Biochemist: A tyrosine sits on a strand of our target, where a loop and a helix of a 63-residue minibinder both meet it. The target is a bacterial transposase IS200-like domain-containing protein.

Target sequence: MPRRSRVVLASYPHHIVQRGHNKQPVFASDEDYLYYLNNLKEWKTNLDCKVCSYCLMTSHVHLIINPGEREENLAQLMKRVAGRQTRYVNKLAIDW

Starting binder: QEVEIEPMSLRMLLVFETMKKLGVASLDEVNTIKDYLEHNRRSRKAMELVAKMKDEEIVKSFQ

Co-folded model of the target and the binder:
Amino acid sequence: MPRRSRVVLASYPHHIVQRGHNKQPVFASDEDYLYYLNNLKEWKTNLDCKVCSYCLMTSHVHLIINPGEREENLAQLMKRVAGRQTRYVNKLAIDW
Amino acid sequence: QEVEIEPMSLRMLLVFETMKKLGVASLDEVNTIKDYLEHNRRSRKAMELVAKMKDEEIVKSFQ
Repeated sequence: MPRRSRVVLASYPHHIVQRGHNKQPVFASDEDYLYYLNNLKEWKTNLDCKVCSYCLMTSHVHLIINPGEREENLAQLMKRVAGRQTRYVNKLAIDW
Repeated sequence: QEVEIEPMSLRMLLVFETMKKLGVASLDEVNTIKDYLEHNRRSRKAMELVAKMKDEEIVKSFQ
């Protein structure tokens, strides 16, 4: 069973929360926020999702996203964006 | 990273509406670190303003 325990609807805005693993920060510096936003812009365009609103905080991200006609695009968008951010943050932790 | 779809709380909905009133730029309009810092300042102001409101005040703002 896919990790979609909540119903996702086409053409409907959804509240998304992304948190750091083990309460680690999602963002370490101001440039990390821009990195996240640029990836979000890229993938929302590629997947034809609409980012209705966003609020980036150090430990978590709030998004309102409408997946458009294909509701599975919400999960795909978050997989791509959250995956890049996870690898980016892990790289910073290793480089200490 | 953990990603969850959560119910939209009235408090968070009001935060986003307050951000809009404070003139927070759209995603497509944020291209530089300067743009982000301004977005961040306004977003944190919205969070702060709503955090001071009692639950009753939050509910009344939507009636």

How do they fit together?

Structural biologist: All structures and effects on binding here are computed predictions, not laboratory measurements. The binder's opening strand pairs with the target strand running from H15 to R19. Its first helix lies against target H15 and I64, the following loop reaches K41, K44 and that tyrosine, Y54, and its second helix runs past target D30, Y33 and C55.

Biochemist: The first step is M47→L, in the binder's second helix. What happens?

Structural biologist: Predicted stability is essentially unchanged, so M47 stays. Both side chains rest against target C55, which suggests either nonpolar residue can supply that contact.

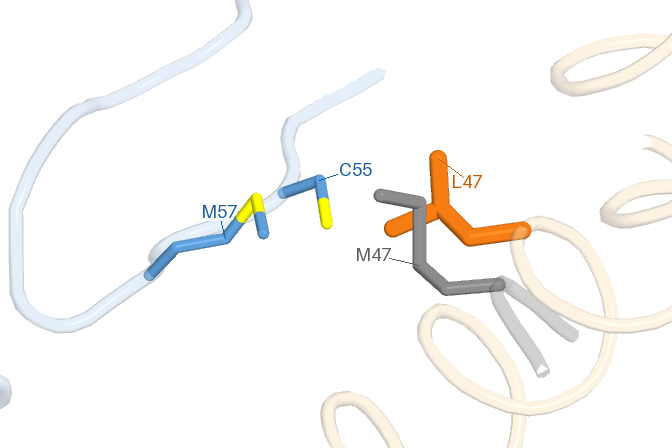
M47→L, with the old side chain in gray, the new one in orange, and target C55 and M57 in blue. Throughout, dashed lines are the polar contacts of just the one model drawn; the text follows the consensus of the predictions, so the two can differ.

Biochemist: What about I33→P, earlier in that helix?

Structural biologist: That substitution is predicted to stabilize the complex and is carried forward. Isoleucine lies against the target's charged D30, whereas proline meets nonpolar L34, and binder Y36 gains a backbone hydrogen bond to target Y54. The better chemical match may help, as may proline's rigidity near the start of a helix.

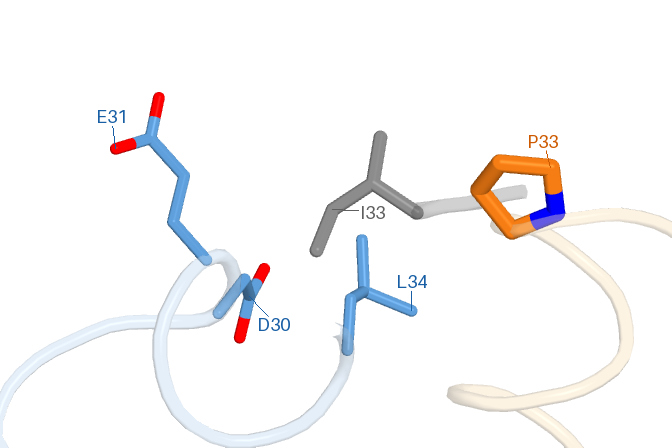
I33→P beside target D30, E31 and L34.

Biochemist: And H39→N, in the same helix?

Structural biologist: It is predicted to stabilize the complex greatly, and joins P33 in the best design so far. Histidine only grazes target Y54, while asparagine fits against it and makes a hydrogen bond. The smaller amide seems better placed to meet the tyrosine.

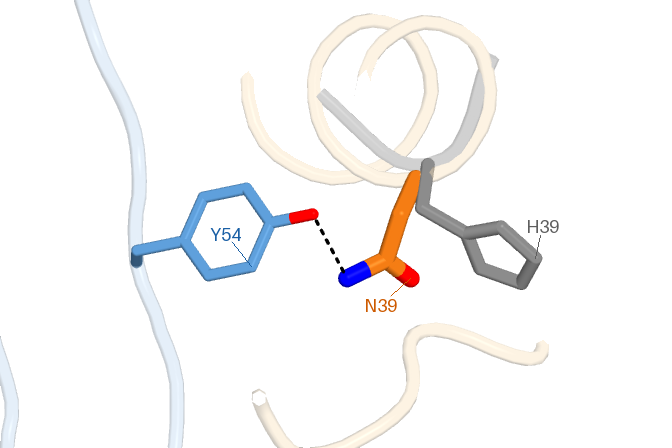
H39→N with target Y54.

Biochemist: How does V30→W fare in the loop?

Structural biologist: The prediction is a strongly destabilized complex, so valine stays. The V30 backbone hydrogen-bonds to target K41, which tryptophan hardly reaches. Binder L27 also loses its backbone bond with target V51, suggesting that the bulky ring displaces the loop.

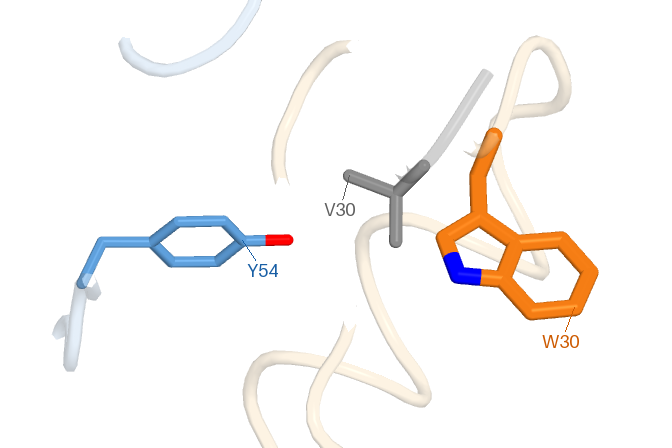
V30→W shown with target Y54.

Biochemist: What does L27→H do in that loop?

Structural biologist: It is predicted to destabilize the complex severely and is dropped. Leucine nestles among target L40, K41, K44, V51 and Y54, with its backbone hydrogen-bonded to K41 and V51. Histidine loses L40 and both bonds. A polar ring probably suits this pocket poorly, since even lysines offer nonpolar stems to pack against.

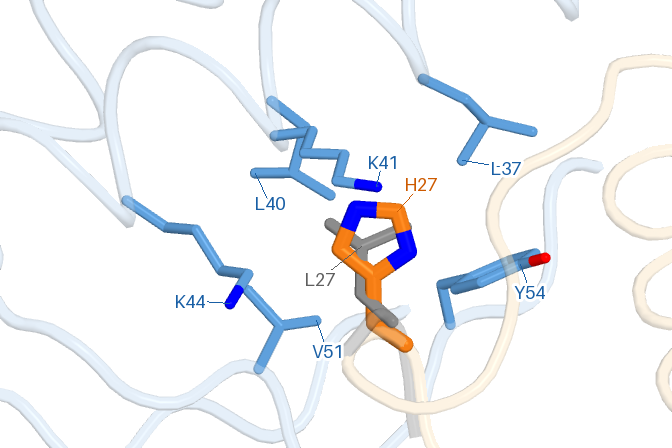
L27→H among target L40, K41, K44, V51 and Y54.

Biochemist: And L27→F?

Structural biologist: Phenylalanine is expected to destabilize the complex, though less than histidine, and leucine remains. It touches the same five target residues, but both backbone bonds disappear, as does the bond from binder N31 to target K41. Apparently shape matters here as well as hydrophobicity.

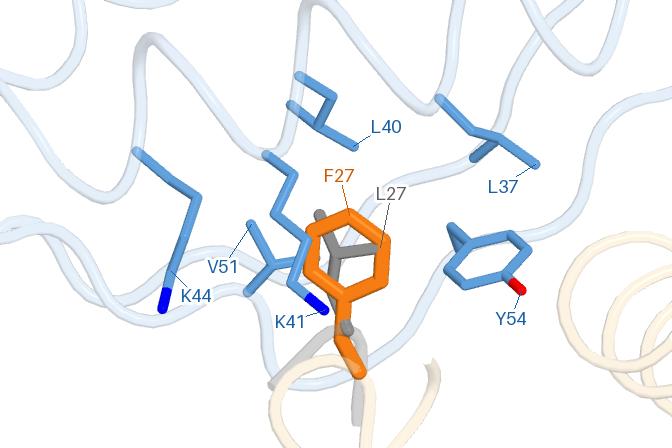
L27→F among target L40, K41, K44, V51 and Y54.

Biochemist: Next door, what follows from D28→W?

Structural biologist: A large destabilization is predicted, so aspartate is kept. Its salt bridge with target K44 gives way to ring contacts with K44 and V51, while binder L27 loses its K44 contact and its bond to K41. The added surface seems a poor trade for a charge pair and a well-seated neighbor.

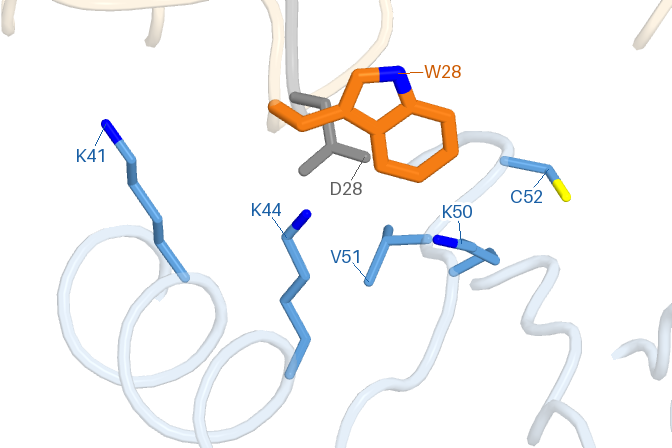
D28→W near target K41, K44 and V51.

Biochemist: What about E4→M, on the binder's strand?

Structural biologist: The modelled complex is about as stable as before, and E4 stays. Either residue pairs with target V17 through the backbone, which needs no particular side chain. A salt bridge from binder E6 to target R19 disappears at little apparent cost.

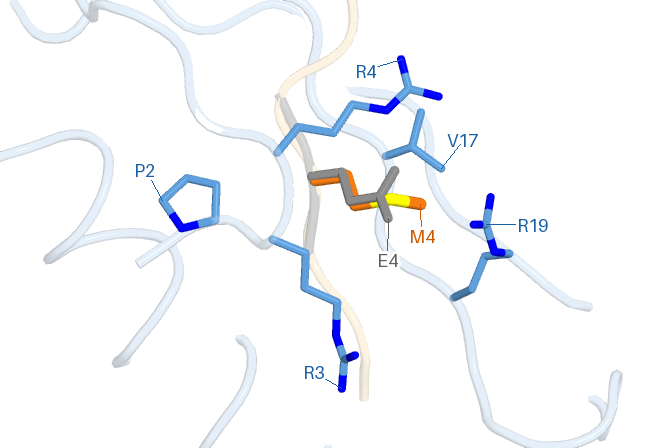
E4→M with target P2, R3, R4, V17 and R19.

Biochemist: Back in the second helix, how does N39→W turn out?

Structural biologist: It is predicted to destabilize the complex sharply, so N39 is retained. The hydrogen bond to target Y54 goes, leaving only a glancing contact, and binder N31 loses its bond to target K41. As with histidine, a ring seems unable to engage the tyrosine the way the small amide does.

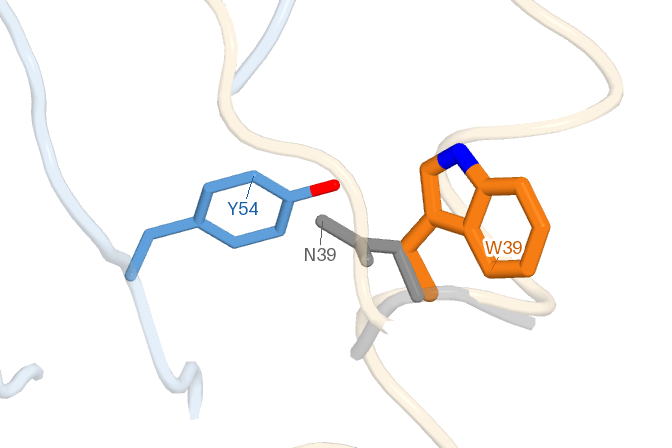
N39→W with target Y54.

Biochemist: And the neighboring substitution, N40→L?

Structural biologist: Leucine greatly destabilizes the predicted complex and is set aside. Asparagine contacts target Y54 and L56 and hydrogen-bonds to the L56 backbone. Leucine's side chain cannot make that bond and lies against target Y33 instead. The two are similar in size, so the polar group is probably what counts.

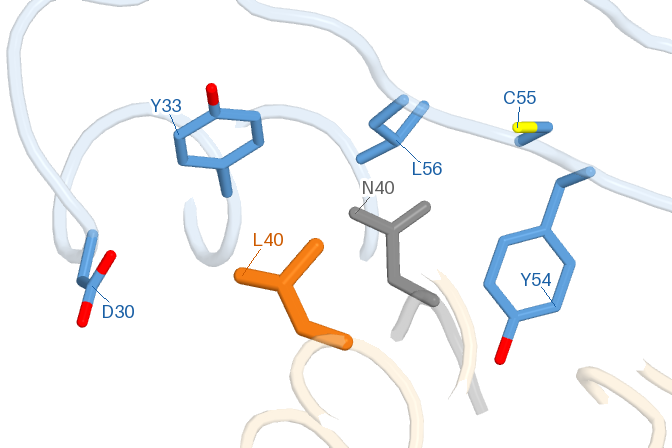
N40→L near target Y33, Y54 and L56.

Biochemist: What does the loop make of L27→T?

Structural biologist: This step is predicted to destabilize the complex markedly and is not kept. Threonine reaches only target V51 and Y54, losing L40, both lysines and both backbone bonds. It looks too short, and perhaps too polar, for the pocket.

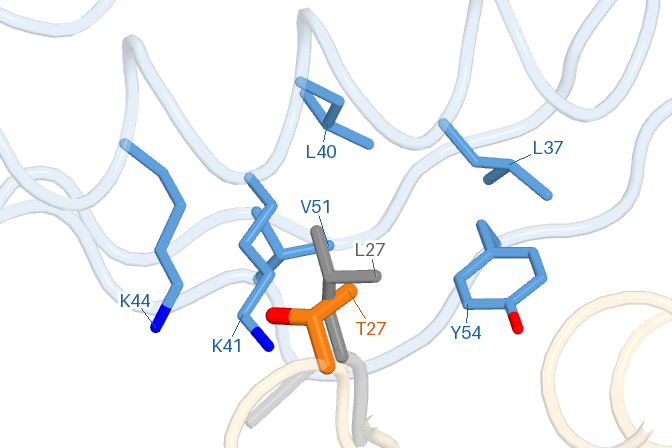
L27→T among target L40, K41, K44, V51 and Y54.

Biochemist: And L27→V?

Structural biologist: Again the computed destabilization is large, and leucine stays. Valine touches target K44, V51 and Y54 but misses L40, K41 and the two backbone bonds. Since it is nonpolar, threonine's hydroxyl is unlikely to be the whole problem. Both residues branch close to the backbone and lack leucine's reach.

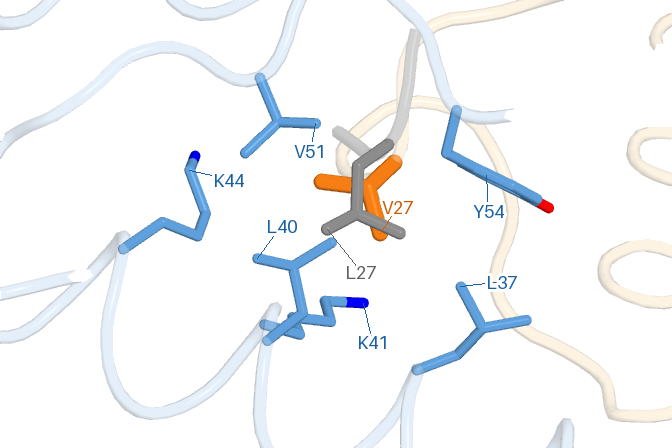
L27→V among target L40, K41, K44, V51 and Y54.

Biochemist: What happens with S43→V, in the second helix?

Structural biologist: The complex is predicted to be much less stable, so serine remains. Its hydroxyl hydrogen-bonds to the backbone of target Y54. Valine preserves the contact with target C55 but has no hydroxyl, which may leave that backbone group without a partner.

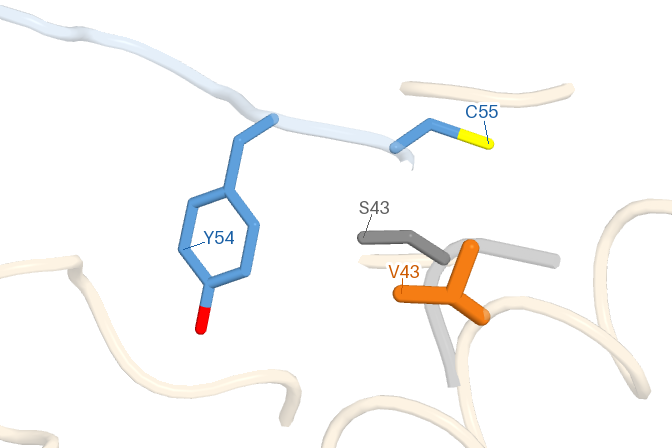
S43→V beside target Y54 and C55.

Biochemist: How does S43→M compare with the best design so far?

Structural biologist: It too is predicted to destabilize the complex heavily and is dropped. Methionine lies against both target Y54 and C55, yet it also lacks the hydrogen bond. Together, the two substitutions suggest that nonpolar contact cannot replace a small polar group here.

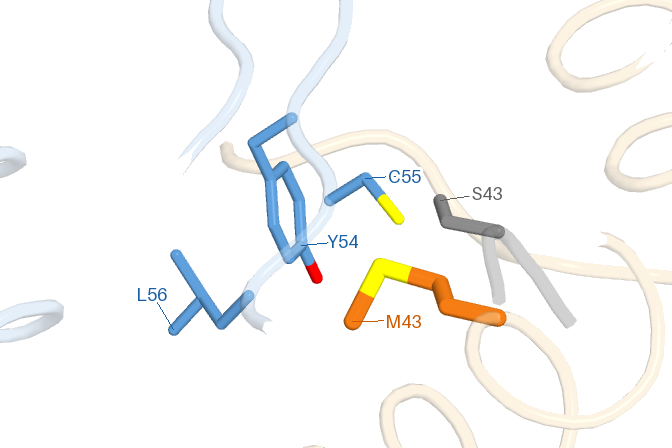
S43→M beside target Y54, C55 and L56.

Biochemist: In the first helix, what about F16→W?

Structural biologist: Tryptophan is predicted to stabilize the complex and enters the best design so far. Phenylalanine touches target S53 and I64. The larger ring keeps I64 and exchanges S53 for P13 and C52, while binder M8 gains target H14. Broader coverage of a largely nonpolar patch plausibly explains the gain, even though binder E6 loses its salt bridge.

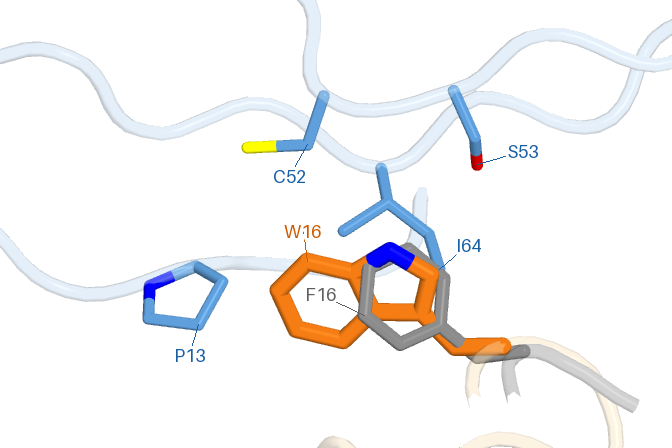
F16→W with target P13, C52, S53 and I64.

Biochemist: With W16 in place, what does L27→Y do?

Structural biologist: It strongly destabilizes the modelled complex, so leucine is kept. Tyrosine touches all five pocket residues and hydrogen-bonds to the backbone of target L37 and K41, but the two bonds made by leucine's own backbone are lost. Fitting the long ring may push the loop out of position, at a cost the new bonds do not repay.

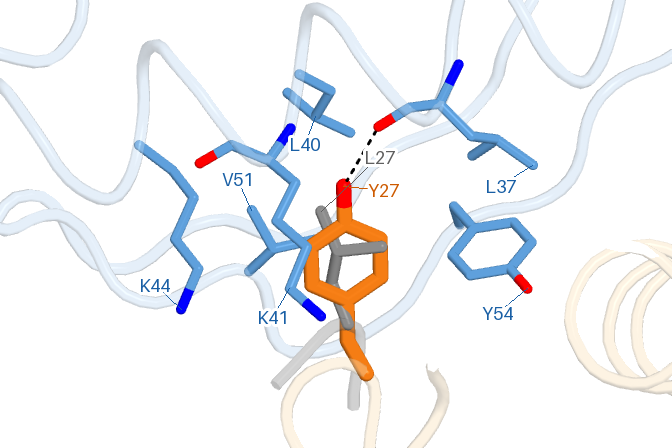
L27→Y among target L37, L40, K41, K44, V51 and Y54.

Biochemist: And the binder's own L37→R, in the second helix?

Structural biologist: Arginine is predicted to destabilize the complex substantially and is not adopted. Leucine sits against target D30, Y33 and L34, whereas arginine merely brushes D30 and forms no salt bridge. The lost packing is the likely cause, and a nearby opposite charge does not guarantee a replacement.

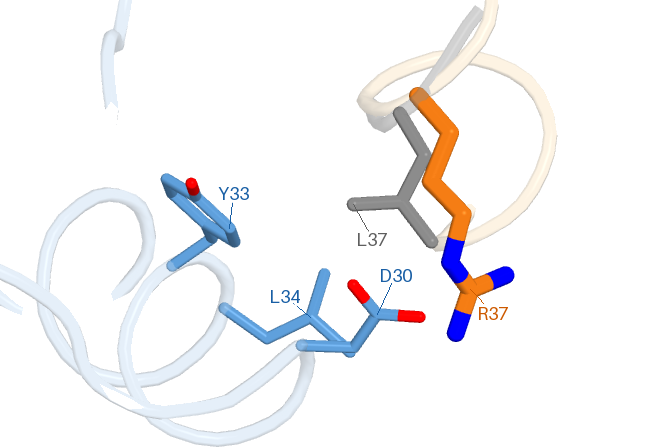
Binder L37→R near target D30, Y33 and L34.

Biochemist: What does reversing a charge with E4→K do?

Structural biologist: It leaves predicted stability about level, so E4 stays. The backbone bond with target V17 persists, as it does with methionine, again suggesting that this position works through its main chain.

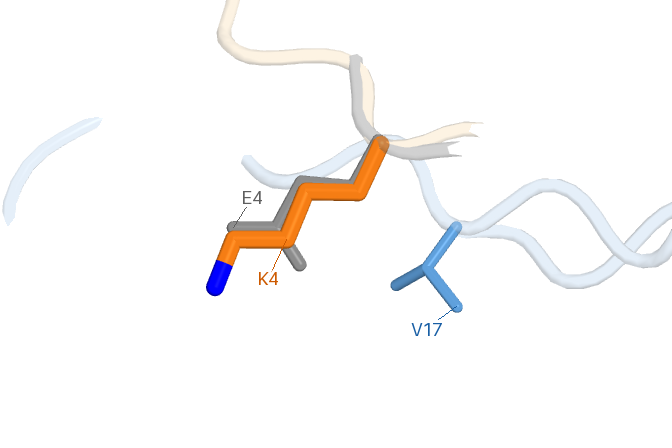
E4→K with target V17.

Biochemist: Which design comes out best overall?

Structural biologist: The one carrying F16→W + I33→P + H39→N. It is predicted to form a far more stable complex than the starting binder, and its interface is modelled with confidence.

Its sequence: QEVEIEPMSLRMLLVWETMKKLGVASLDEVNTPKDYLENNRRSRKAMELVAKMKDEEIVKSFQ

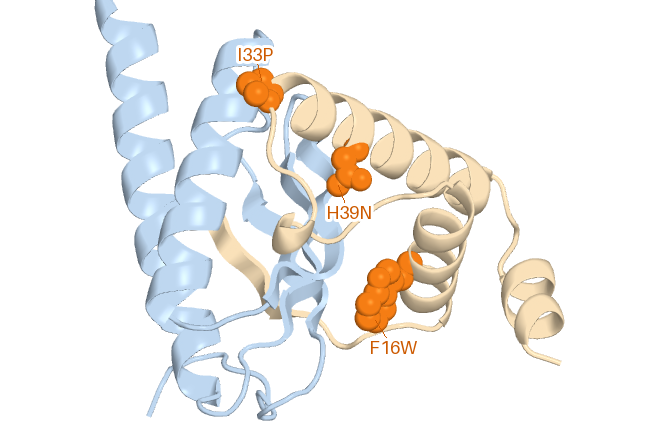
The whole final complex, with the target in pale blue, the binder in pale orange, and side chains that differ from the start as orange spheres.

Biochemist: So what does this target want from a binder?

Structural biologist: The predictions favor an opening strand paired backbone to backbone with the target, with latitude in the side chain at binder position 4. For nonpolar contacts, they favor tryptophan at 16 against target P13, C52 and I64, proline at 33 against target L34, and leucine at 37 against target Y33 and L34. Methionine and leucine serve about equally at 47.

In the binder's loop, they favor leucine at 27 over shorter or ring-bearing residues, aspartate at 28 to pair with target K44, and valine over bulky tryptophan at 30. Along target Y54 to L56, they favor small hydrogen-bonding side chains, the binder's N39, N40 and S43. The changes to avoid, on these predictions, are those that unseat the loop's backbone or trade those small polar groups for rings or nonpolar bulk.